# Mutations at the interface of a nanobody with antitoxin HicB

This site on the antitoxin HicB poses a mixed chemical problem. A helix presents nonpolar side chains beside several acidic ones, and nearby strands expose backbone groups that need hydrogen-bond partners. A binder has to cover the nonpolar surface without leaving those polar groups unsatisfied. All structures and outcomes described here were computed, not measured.

Target sequence: MKTSQMPRTLHARAYRDTGKWWTIEIPELTSTGPNGSTIIAIGGAVALKDVDQAARDLAAVWLDVDNDEITVEVTVELPEAAATMWAEANENEEHSREAAAAAARLRREAVQTLKKSGLTQADVARALGLSAQRISQLSH

Starting nanobody sequence: EVQLVESGGGLVQPGRSLTLSCAASGFSSDIRLSGWYRQAPGKQRELVAAISRRSTYYADSVKGRFTISRDNAKNSIYLQMNSLRPEDTALYYCAAIERATRRQYWGQGTQVTVSS

The predicted pose of the binder on its target:
């Protein structure tokens, strides 16, 4: 059985160029220019919510097929500054989660240390300013 | 061998209309895809509208305002541009992809300027 000439799933990049539109590139869709250069299919959408449909329409017309014969997966590319800020926010969130886990471990160790020195659960609760229920939770 | 010759560009006021025409000749096989591209200074070339046997494409920025059509008897490709805006100012190129060779051909371009 022979393989289809064109894949049913294509991949597009969508990015803001000079701030007016989302530019859509489908590098798998090419033609040959007058000097032998490769030309890729480039389209656009006004709003991000429209990039998926625009990419499919572009692919369908380029390949001369119906829209339901083609799937285009669109990757949205953020500007460098925004991508950096997003990555930094994720890194900070991970550090916050790690710090919280370390604090929880240290609290459990403190309670165990106090109990080993002879303090009752009530003593520990008073000394640390916590409820007896909270000290019981930390004792494991 | 293959020629695409545009006409119909010009200077118009915002809100007005223009029709661009492209006469095609010299193709050895049928045209798989016909289209209009535009390029404004400092920007990448953008596909504005395209038409194939089974499908059409319009850039969102022109949907509802521009209409592409093809007259096979006259071997011509048209772009009806209504409600023109200053951001439509660009050099407009007719393009076609021949089915047999998959080569893309361009016209020389026609300038459209939309200004008050």
């Amino acid at each position: 059985m022979k393989t289809s000439q064109m894949p049913r799933t294509l991949h597009a990049r969508a990015y803001r160029d000079t701030g007016k539109w989302w530019t859509i590139e489908i590098p798998e869709l090419t033609s040959t220019g007058p000097n032998g250069s490769t030309i890729i299919a480039i389209g656009g959408a006004v709003a991000l919510k429209d990039v998926d449909q625009a990419a499919r329409d572009l692919a369908a017309v380029w390949l001369d097929v119906d829209n339901d014969e083609i799937t285009v997966e669109v990757t949205v590319e953020l500007p460098e500054a925004a991508a950096t800020m997003w990555a930094e926010a994720n890194e900070n969130e991970e550090h916050s989660r790690e710090a919280a886990a370390a604090a929880a471990r240290l609290r459990r160790e403190a309670v165990q240390t106090l109990k080993k020195s002879g303090l009752t659960q009530a003593d520990v609760a008073r000394a640390l300013g916590l409820s007896a229920q909270r000290i019981s939770q930390l004792s494991h | 061998e293959v020629q695409l010759v545009e006409s119909g560009g010009g200077l118009v006021q915002p809100g007005r209309s223009l029709t661009l025409s492209c006469a095609a000749s010299g193709f050895s096989s049928d045209i798989r895809l016909s289209g209009w591209y535009r390029q404004a200074p400092g920007k990448q070339r953008e596909l504005v509208a395209a038409i194939s046997r089974r499908s059409t494409y319009y850039a969102d920025s022109v949907k509802g305002r521009f209409t592409i059509s093809r007259d096979n008897a006259k071997n011509s490709i048209y772009l009806q541009m209504n409600s023109l805006r200053p951001e439509d100012t660009a050099l407009y190129y007719c393009a076609a992809i021949e089915r047999a060779t998959r080569r893309q051909y361009w016209g020389q371009g026609t300038q459209v300027t939309v200004s008050s």

Numbering is sequential along each chain, not by an antibody scheme. Every mutation was made in the nanobody, and each design was compared with its parent, the best design up to that point.

## 1. L to I at position 33

In CDR1, L33 rested against V61 and W62 of the target helix. The predicted consequence of mutating it to isoleucine was weakened binding. The design had no reliable binding pose and was dropped. Isoleucine branches closer to the backbone than leucine, which may have crowded this position.

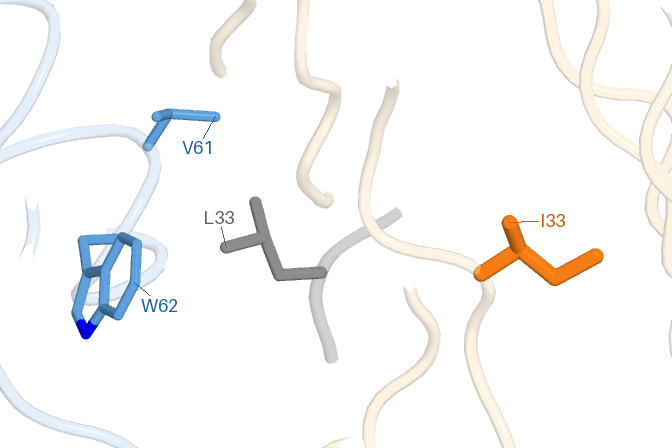
L to I at position 33, overlaid on the parent's pose beside target V61 and W62, with the old side chain gray, the new one orange and target residues blue. The close-ups each come from a single predicted structure, whose polar contacts are dashed; the text follows the consensus of the predictions, so the two can differ.

## 2. Y to T at position 57

Y57 in CDR2 hydrogen-bonded to the backbone of target G44 and lay against target D57, L58 and V61. With threonine there, the modelled association seemed to deteriorate. No dependable pose emerged, and the parent was kept. Threonine was probably too short to span strand and helix as tyrosine had.

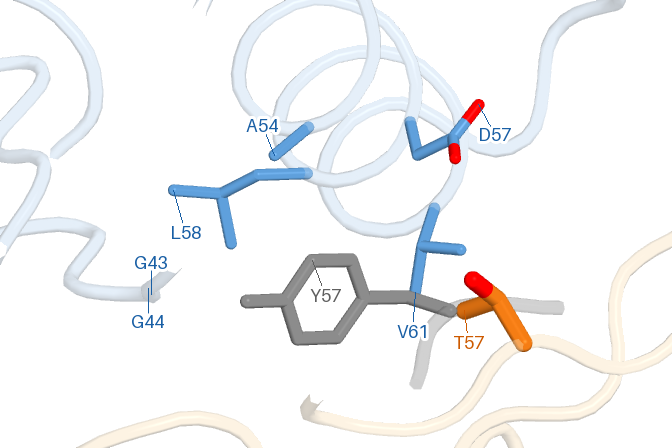
Y to T at position 57, with target G44, D57, L58 and V61.

## 3. R to G at position 54 and Q to N at position 104

R54 in CDR2 formed salt bridges with target D66 and E69, and its backbone hydrogen-bonded to target D64. Q104 in CDR3 hydrogen-bonded to target S31, touched target I39 and paired backbones with target T32. Predicted affinity following both mutations turned out lower, and neither was retained. The nanobody could not be placed reliably, and the two effects could not be separated.

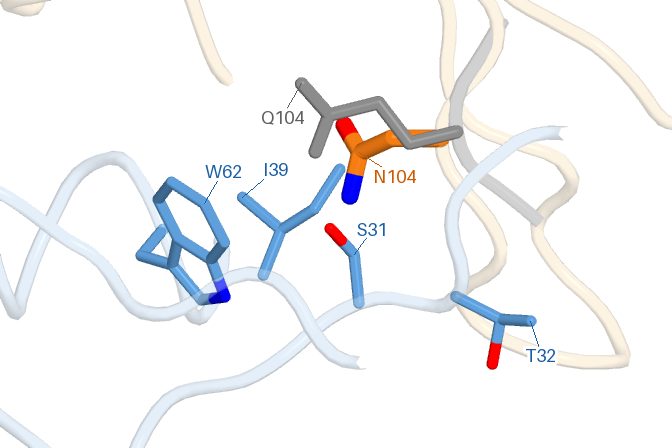
Q to N at position 104, overlaid on the parent's pose, with target S31, T32, I39 and W62.

## 4. I to L at position 51

I51 in CDR2 only grazed target V61. Mutating it to leucine weakened predicted binding and left the pose uncertain, so isoleucine stayed. Such a marginal contact did not explain the loss.

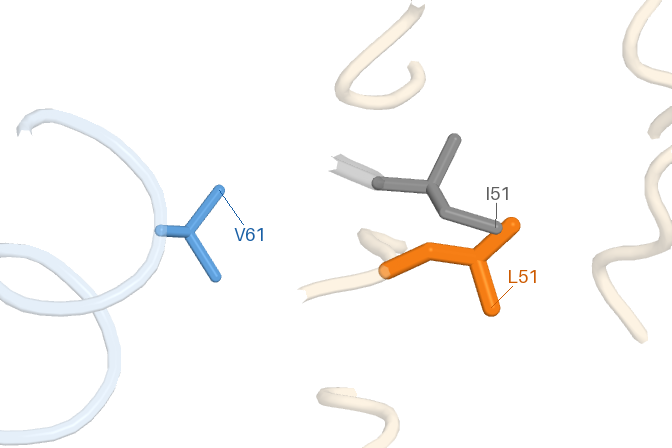
I to L at position 51, with target V61.

## 5. R to Y at position 54

R54, which paired with acidic D66 and E69 of the target, was mutated alone. With tyrosine, the computed association appeared to worsen, and the parent stood. No trustworthy pose was found. The lost charge and the rigid, bulky ring were both possible causes.

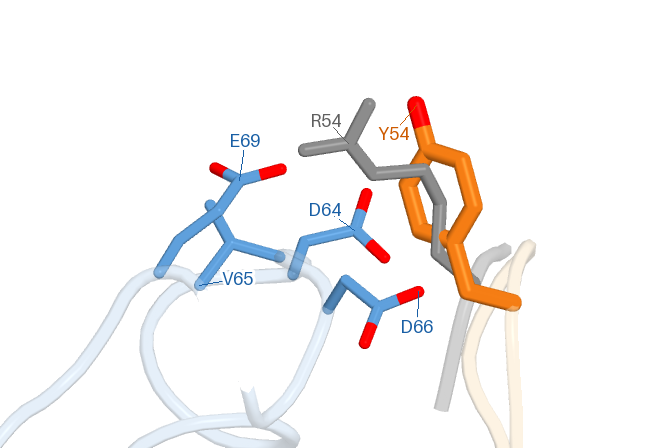
R to Y at position 54, with target D64, V65, D66 and E69.

## 6. S to F at position 55

S55 in CDR2 sat against target A60 and V61 and hydrogen-bonded to the backbone of target V65. Predicted affinity following its mutation to phenylalanine came out lower. The design lacked a settled pose and was discarded. A phenyl ring cannot replace a hydroxyl's hydrogen bond, and it was probably too large for the space.

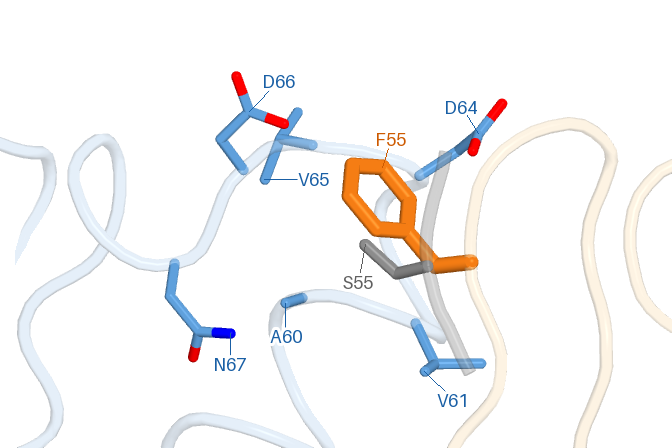
S to F at position 55, with target A60, V61 and V65.

## 7. R to Q at position 102 and Q to E at position 104

In CDR3, R102 brushed target S31 and T32, while Q104 hydrogen-bonded to both and touched target I39. The predicted consequence of the two mutations was strengthened binding, and this design became the parent.

Q102 made a backbone-to-backbone hydrogen bond with target T32, and E104 kept glutamine's hydrogen bonds and its contact with target I39. Nanobody S52 also gained a hydrogen bond to the backbone of target V61. Closer pairing with the target strand may have helped, but neither mutation could be credited alone.

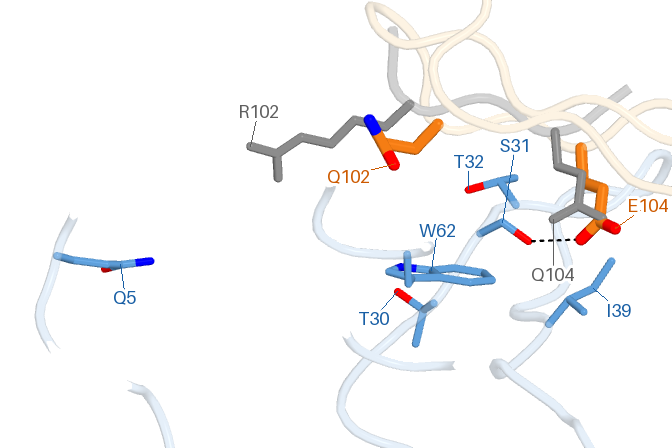
R to Q at position 102 and Q to E at position 104, with target S31, T32 and I39.

## 8. R to Q at position 32

R32 in CDR1 hydrogen-bonded to the backbone of target W62. With glutamine, the modelled association seemed to improve, and the mutation was carried forward. Q32 kept that bond, and nanobody R99 regained a salt bridge with target D64 that the starting design had shown. Removing a competing positive charge may have let R99 settle there.

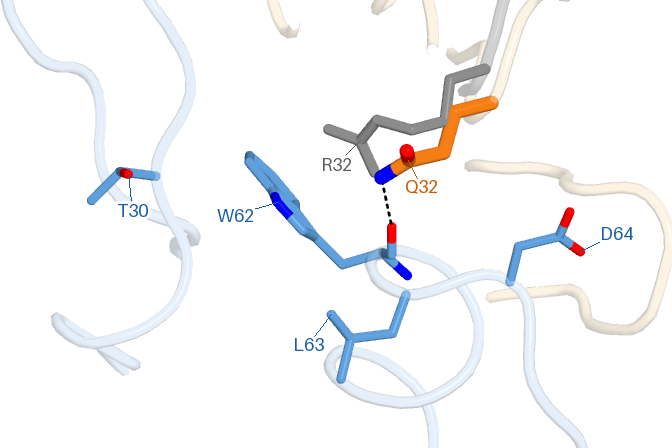
R to Q at position 32, with target W62, L63 and D64.

## 9. R to N at position 53 and S to G at position 55

In CDR2, the R53 backbone hydrogen-bonded to target D64, while S55 engaged target A60, V61 and V65. Predicted affinity following these mutations turned out much lower, and both were dropped. N53 kept the backbone bond and added contacts with target D64, whereas G55 scarcely reached target V61. Loss of the serine's packing and hydrogen bond was the likelier cause, although it was not tested alone.

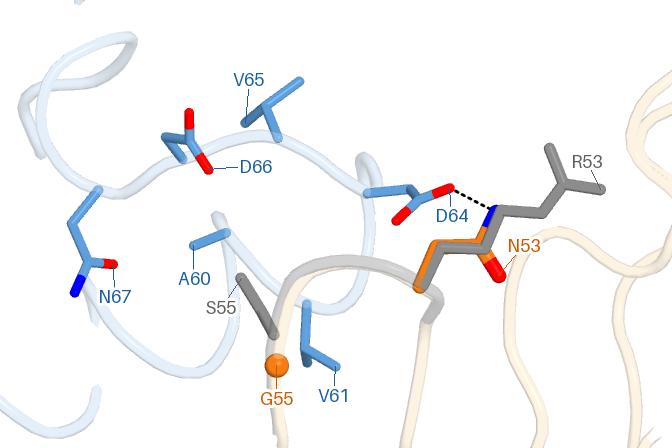
R to N at position 53 and S to G at position 55, with target A60, V61, D64 and V65.

## 10. I to L at position 51 and Q to G at position 102

I51 lightly touched target V61, and Q102 paired backbones with target T32. Together, the mutations weakened predicted binding, so the parent remained. Both contacts persisted and offered no explanation. Leucine had been unfavorable alone in design 4, and glycine may also have loosened CDR3.

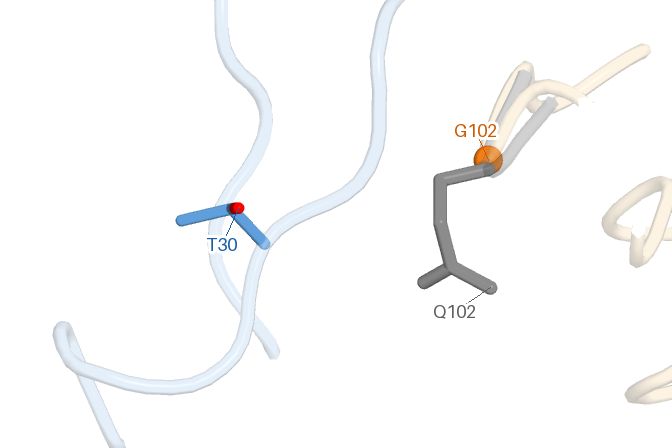
Q to G at position 102, with target T30.

## 11. R to M at position 54

In this parent, R54 lay against target D64 and V65 besides forming its two salt bridges. With methionine, the modelled association seemed to hold, and the parent was kept. M54 lost the salt bridges but retained the packing and the backbone hydrogen bond to target D64. Although glycine and tyrosine had been tried on a different parent, the comparison suggested that a long, flexible side chain mattered more than charge.

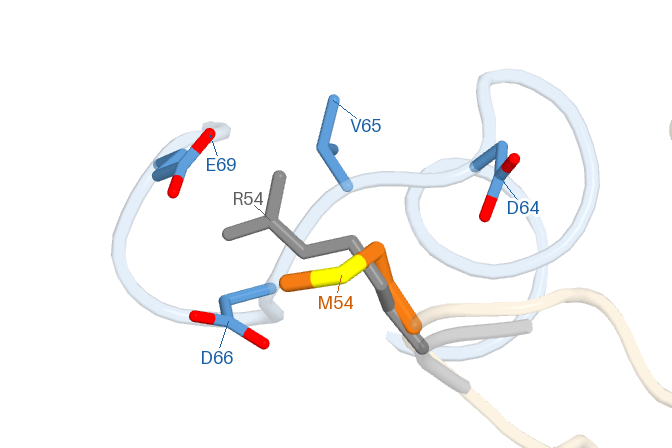
R to M at position 54, with target D64, V65, D66 and E69.

## 12. Q to I at position 32

Q32 supplied the CDR1 hydrogen bond to the backbone of target W62. Computed affinity following its mutation to isoleucine was lower, and glutamine stayed. I32 made no consistent target contact, and nanobody R99 lost its salt bridge with target D64. The position appeared to need a polar group able to reach the target backbone.

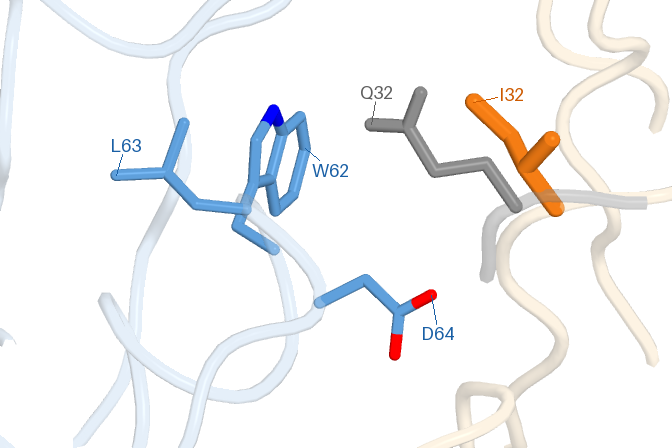
Q to I at position 32, with target W62, L63 and D64.

## 13. S to R at position 52

S52 in CDR2 nestled against target V61 and D64 and hydrogen-bonded to both. The predicted consequence of mutating it to arginine was greatly weakened binding. The design had no credible pose and was set aside. Despite the nearby acidic group, arginine probably could not fit where serine had.

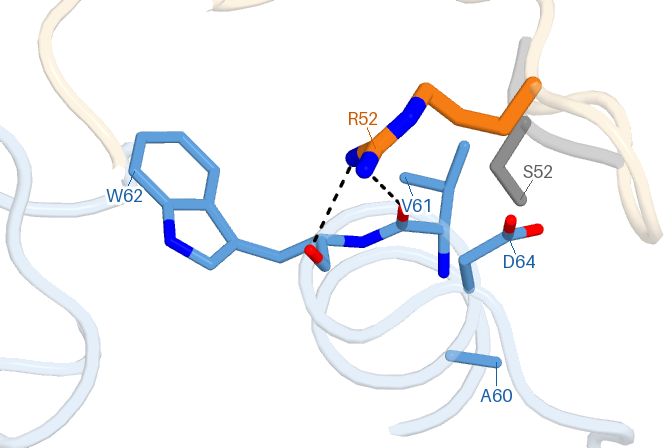
S to R at position 52, with target A60, V61, W62 and D64.

## 14. E to Y at position 104

E104 hydrogen-bonded to target S31, paired backbones with target T32 and touched target I39. With tyrosine, the modelled association seemed to deteriorate sharply, so glutamate was retained.

Y104 kept the backbone pairing and lay against target S31, I39 and W62, but lost the hydrogen bond to S31. Nanobody S52 also lost its bond to the target V61 backbone, and nanobody I97 its contact with target S31. The ring may have gained its packing by displacing other parts of the interface.

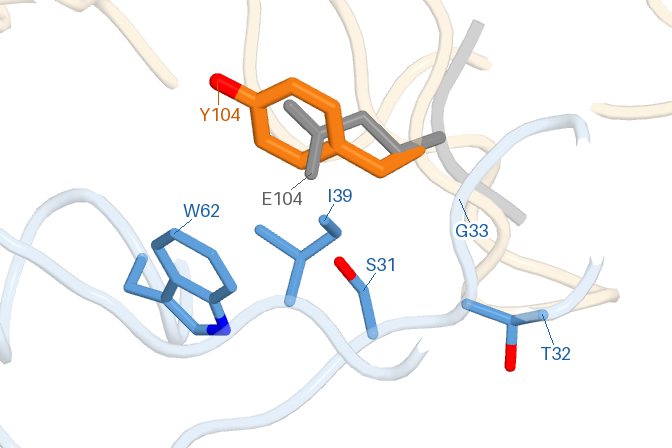
E to Y at position 104, with target S31, T32, I39 and W62.

## 15. Q to M at position 32 and S to Y at position 52

Q32 hydrogen-bonded to target W62, and S52 to target V61 and D64. Predicted affinity following the two mutations turned out far lower, and neither was kept. No reliable pose remained. Methionine lacks glutamine's hydrogen-bond donor and tyrosine may have overfilled the serine's space, but their shares in the loss were unresolved.

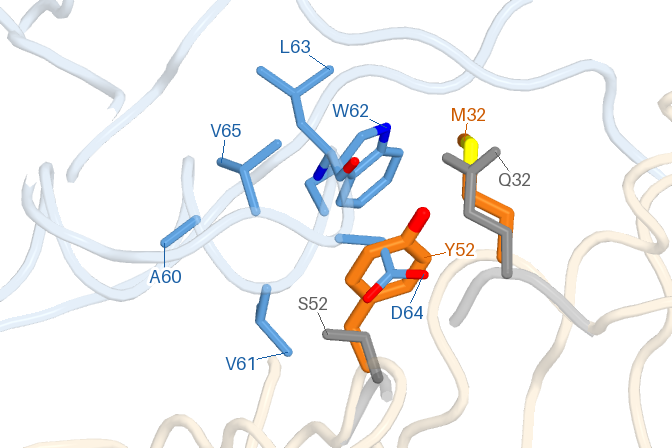
Q to M at position 32 and S to Y at position 52, overlaid on the parent's pose, with target V61, W62 and D64.

## 16. L to A at position 33

L33 still lay against target V61 and W62. Mutating it to alanine strengthened predicted binding, and the change was kept. A33 touched only target W62, so added contact did not explain the gain. Taken with the isoleucine result, this suggested a tight position where less bulk let neighboring residues seat better.

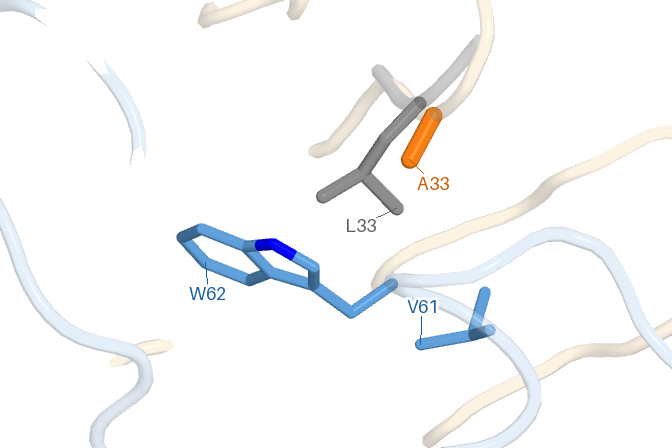
L to A at position 33, with target V61 and W62.

## The resulting nanobody

Design 16 was the best overall, with a confidently modelled interface and far better predicted binding than the starting nanobody. It carried R to Q at position 32, L to A at position 33, R to Q at position 102 and Q to E at position 104.

Final sequence: EVQLVESGGGLVQPGRSLTLSCAASGFSSDIQASGWYRQAPGKQRELVAAISRRSTYYADSVKGRFTISRDNAKNSIYLQMNSLRPEDTALYYCAAIERATQREYWGQGTQVTVSS

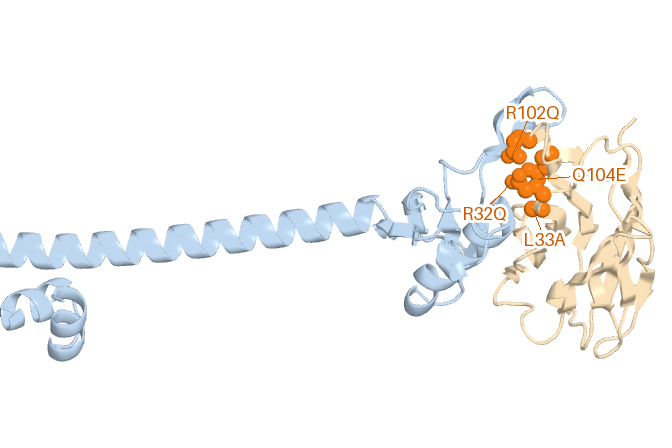
The whole final complex, with the target pale blue, the nanobody pale orange and the side chains that differ from the start as orange spheres.

## What the predictions favored

Around the target helix, the predictions favored small residues and well-placed hydrogen bonds. Nanobody serines at 52 and 55 fitted closely against the target stretch from A60 to V65, while alanine at 33 and glutamine at 32 met target W62. Tyrosine at 57 supplied useful bulk, linking the helix to target G44. Position 54 accepted a long, flexible chain with or without charge, and position 51 preferred isoleucine to leucine for reasons that remained unclear.

Along the target strand, the favored CDR3 paired its backbone with target T32 through Q102 and E104, with the glutamate also hydrogen-bonding to target S31. Nanobody A50, D60, I97 and R99 made further contacts but were never varied.

The predictions argued against large side chains at 52 and 55, isoleucine at 32 or 33, tyrosine at 54 or 104, and shortening 57 to threonine. Glycine at 54, 55 or 102 was suspect, though tried only in pairs. Although the site is acidic, close fit and hydrogen bonding appeared to count for more than positive charge.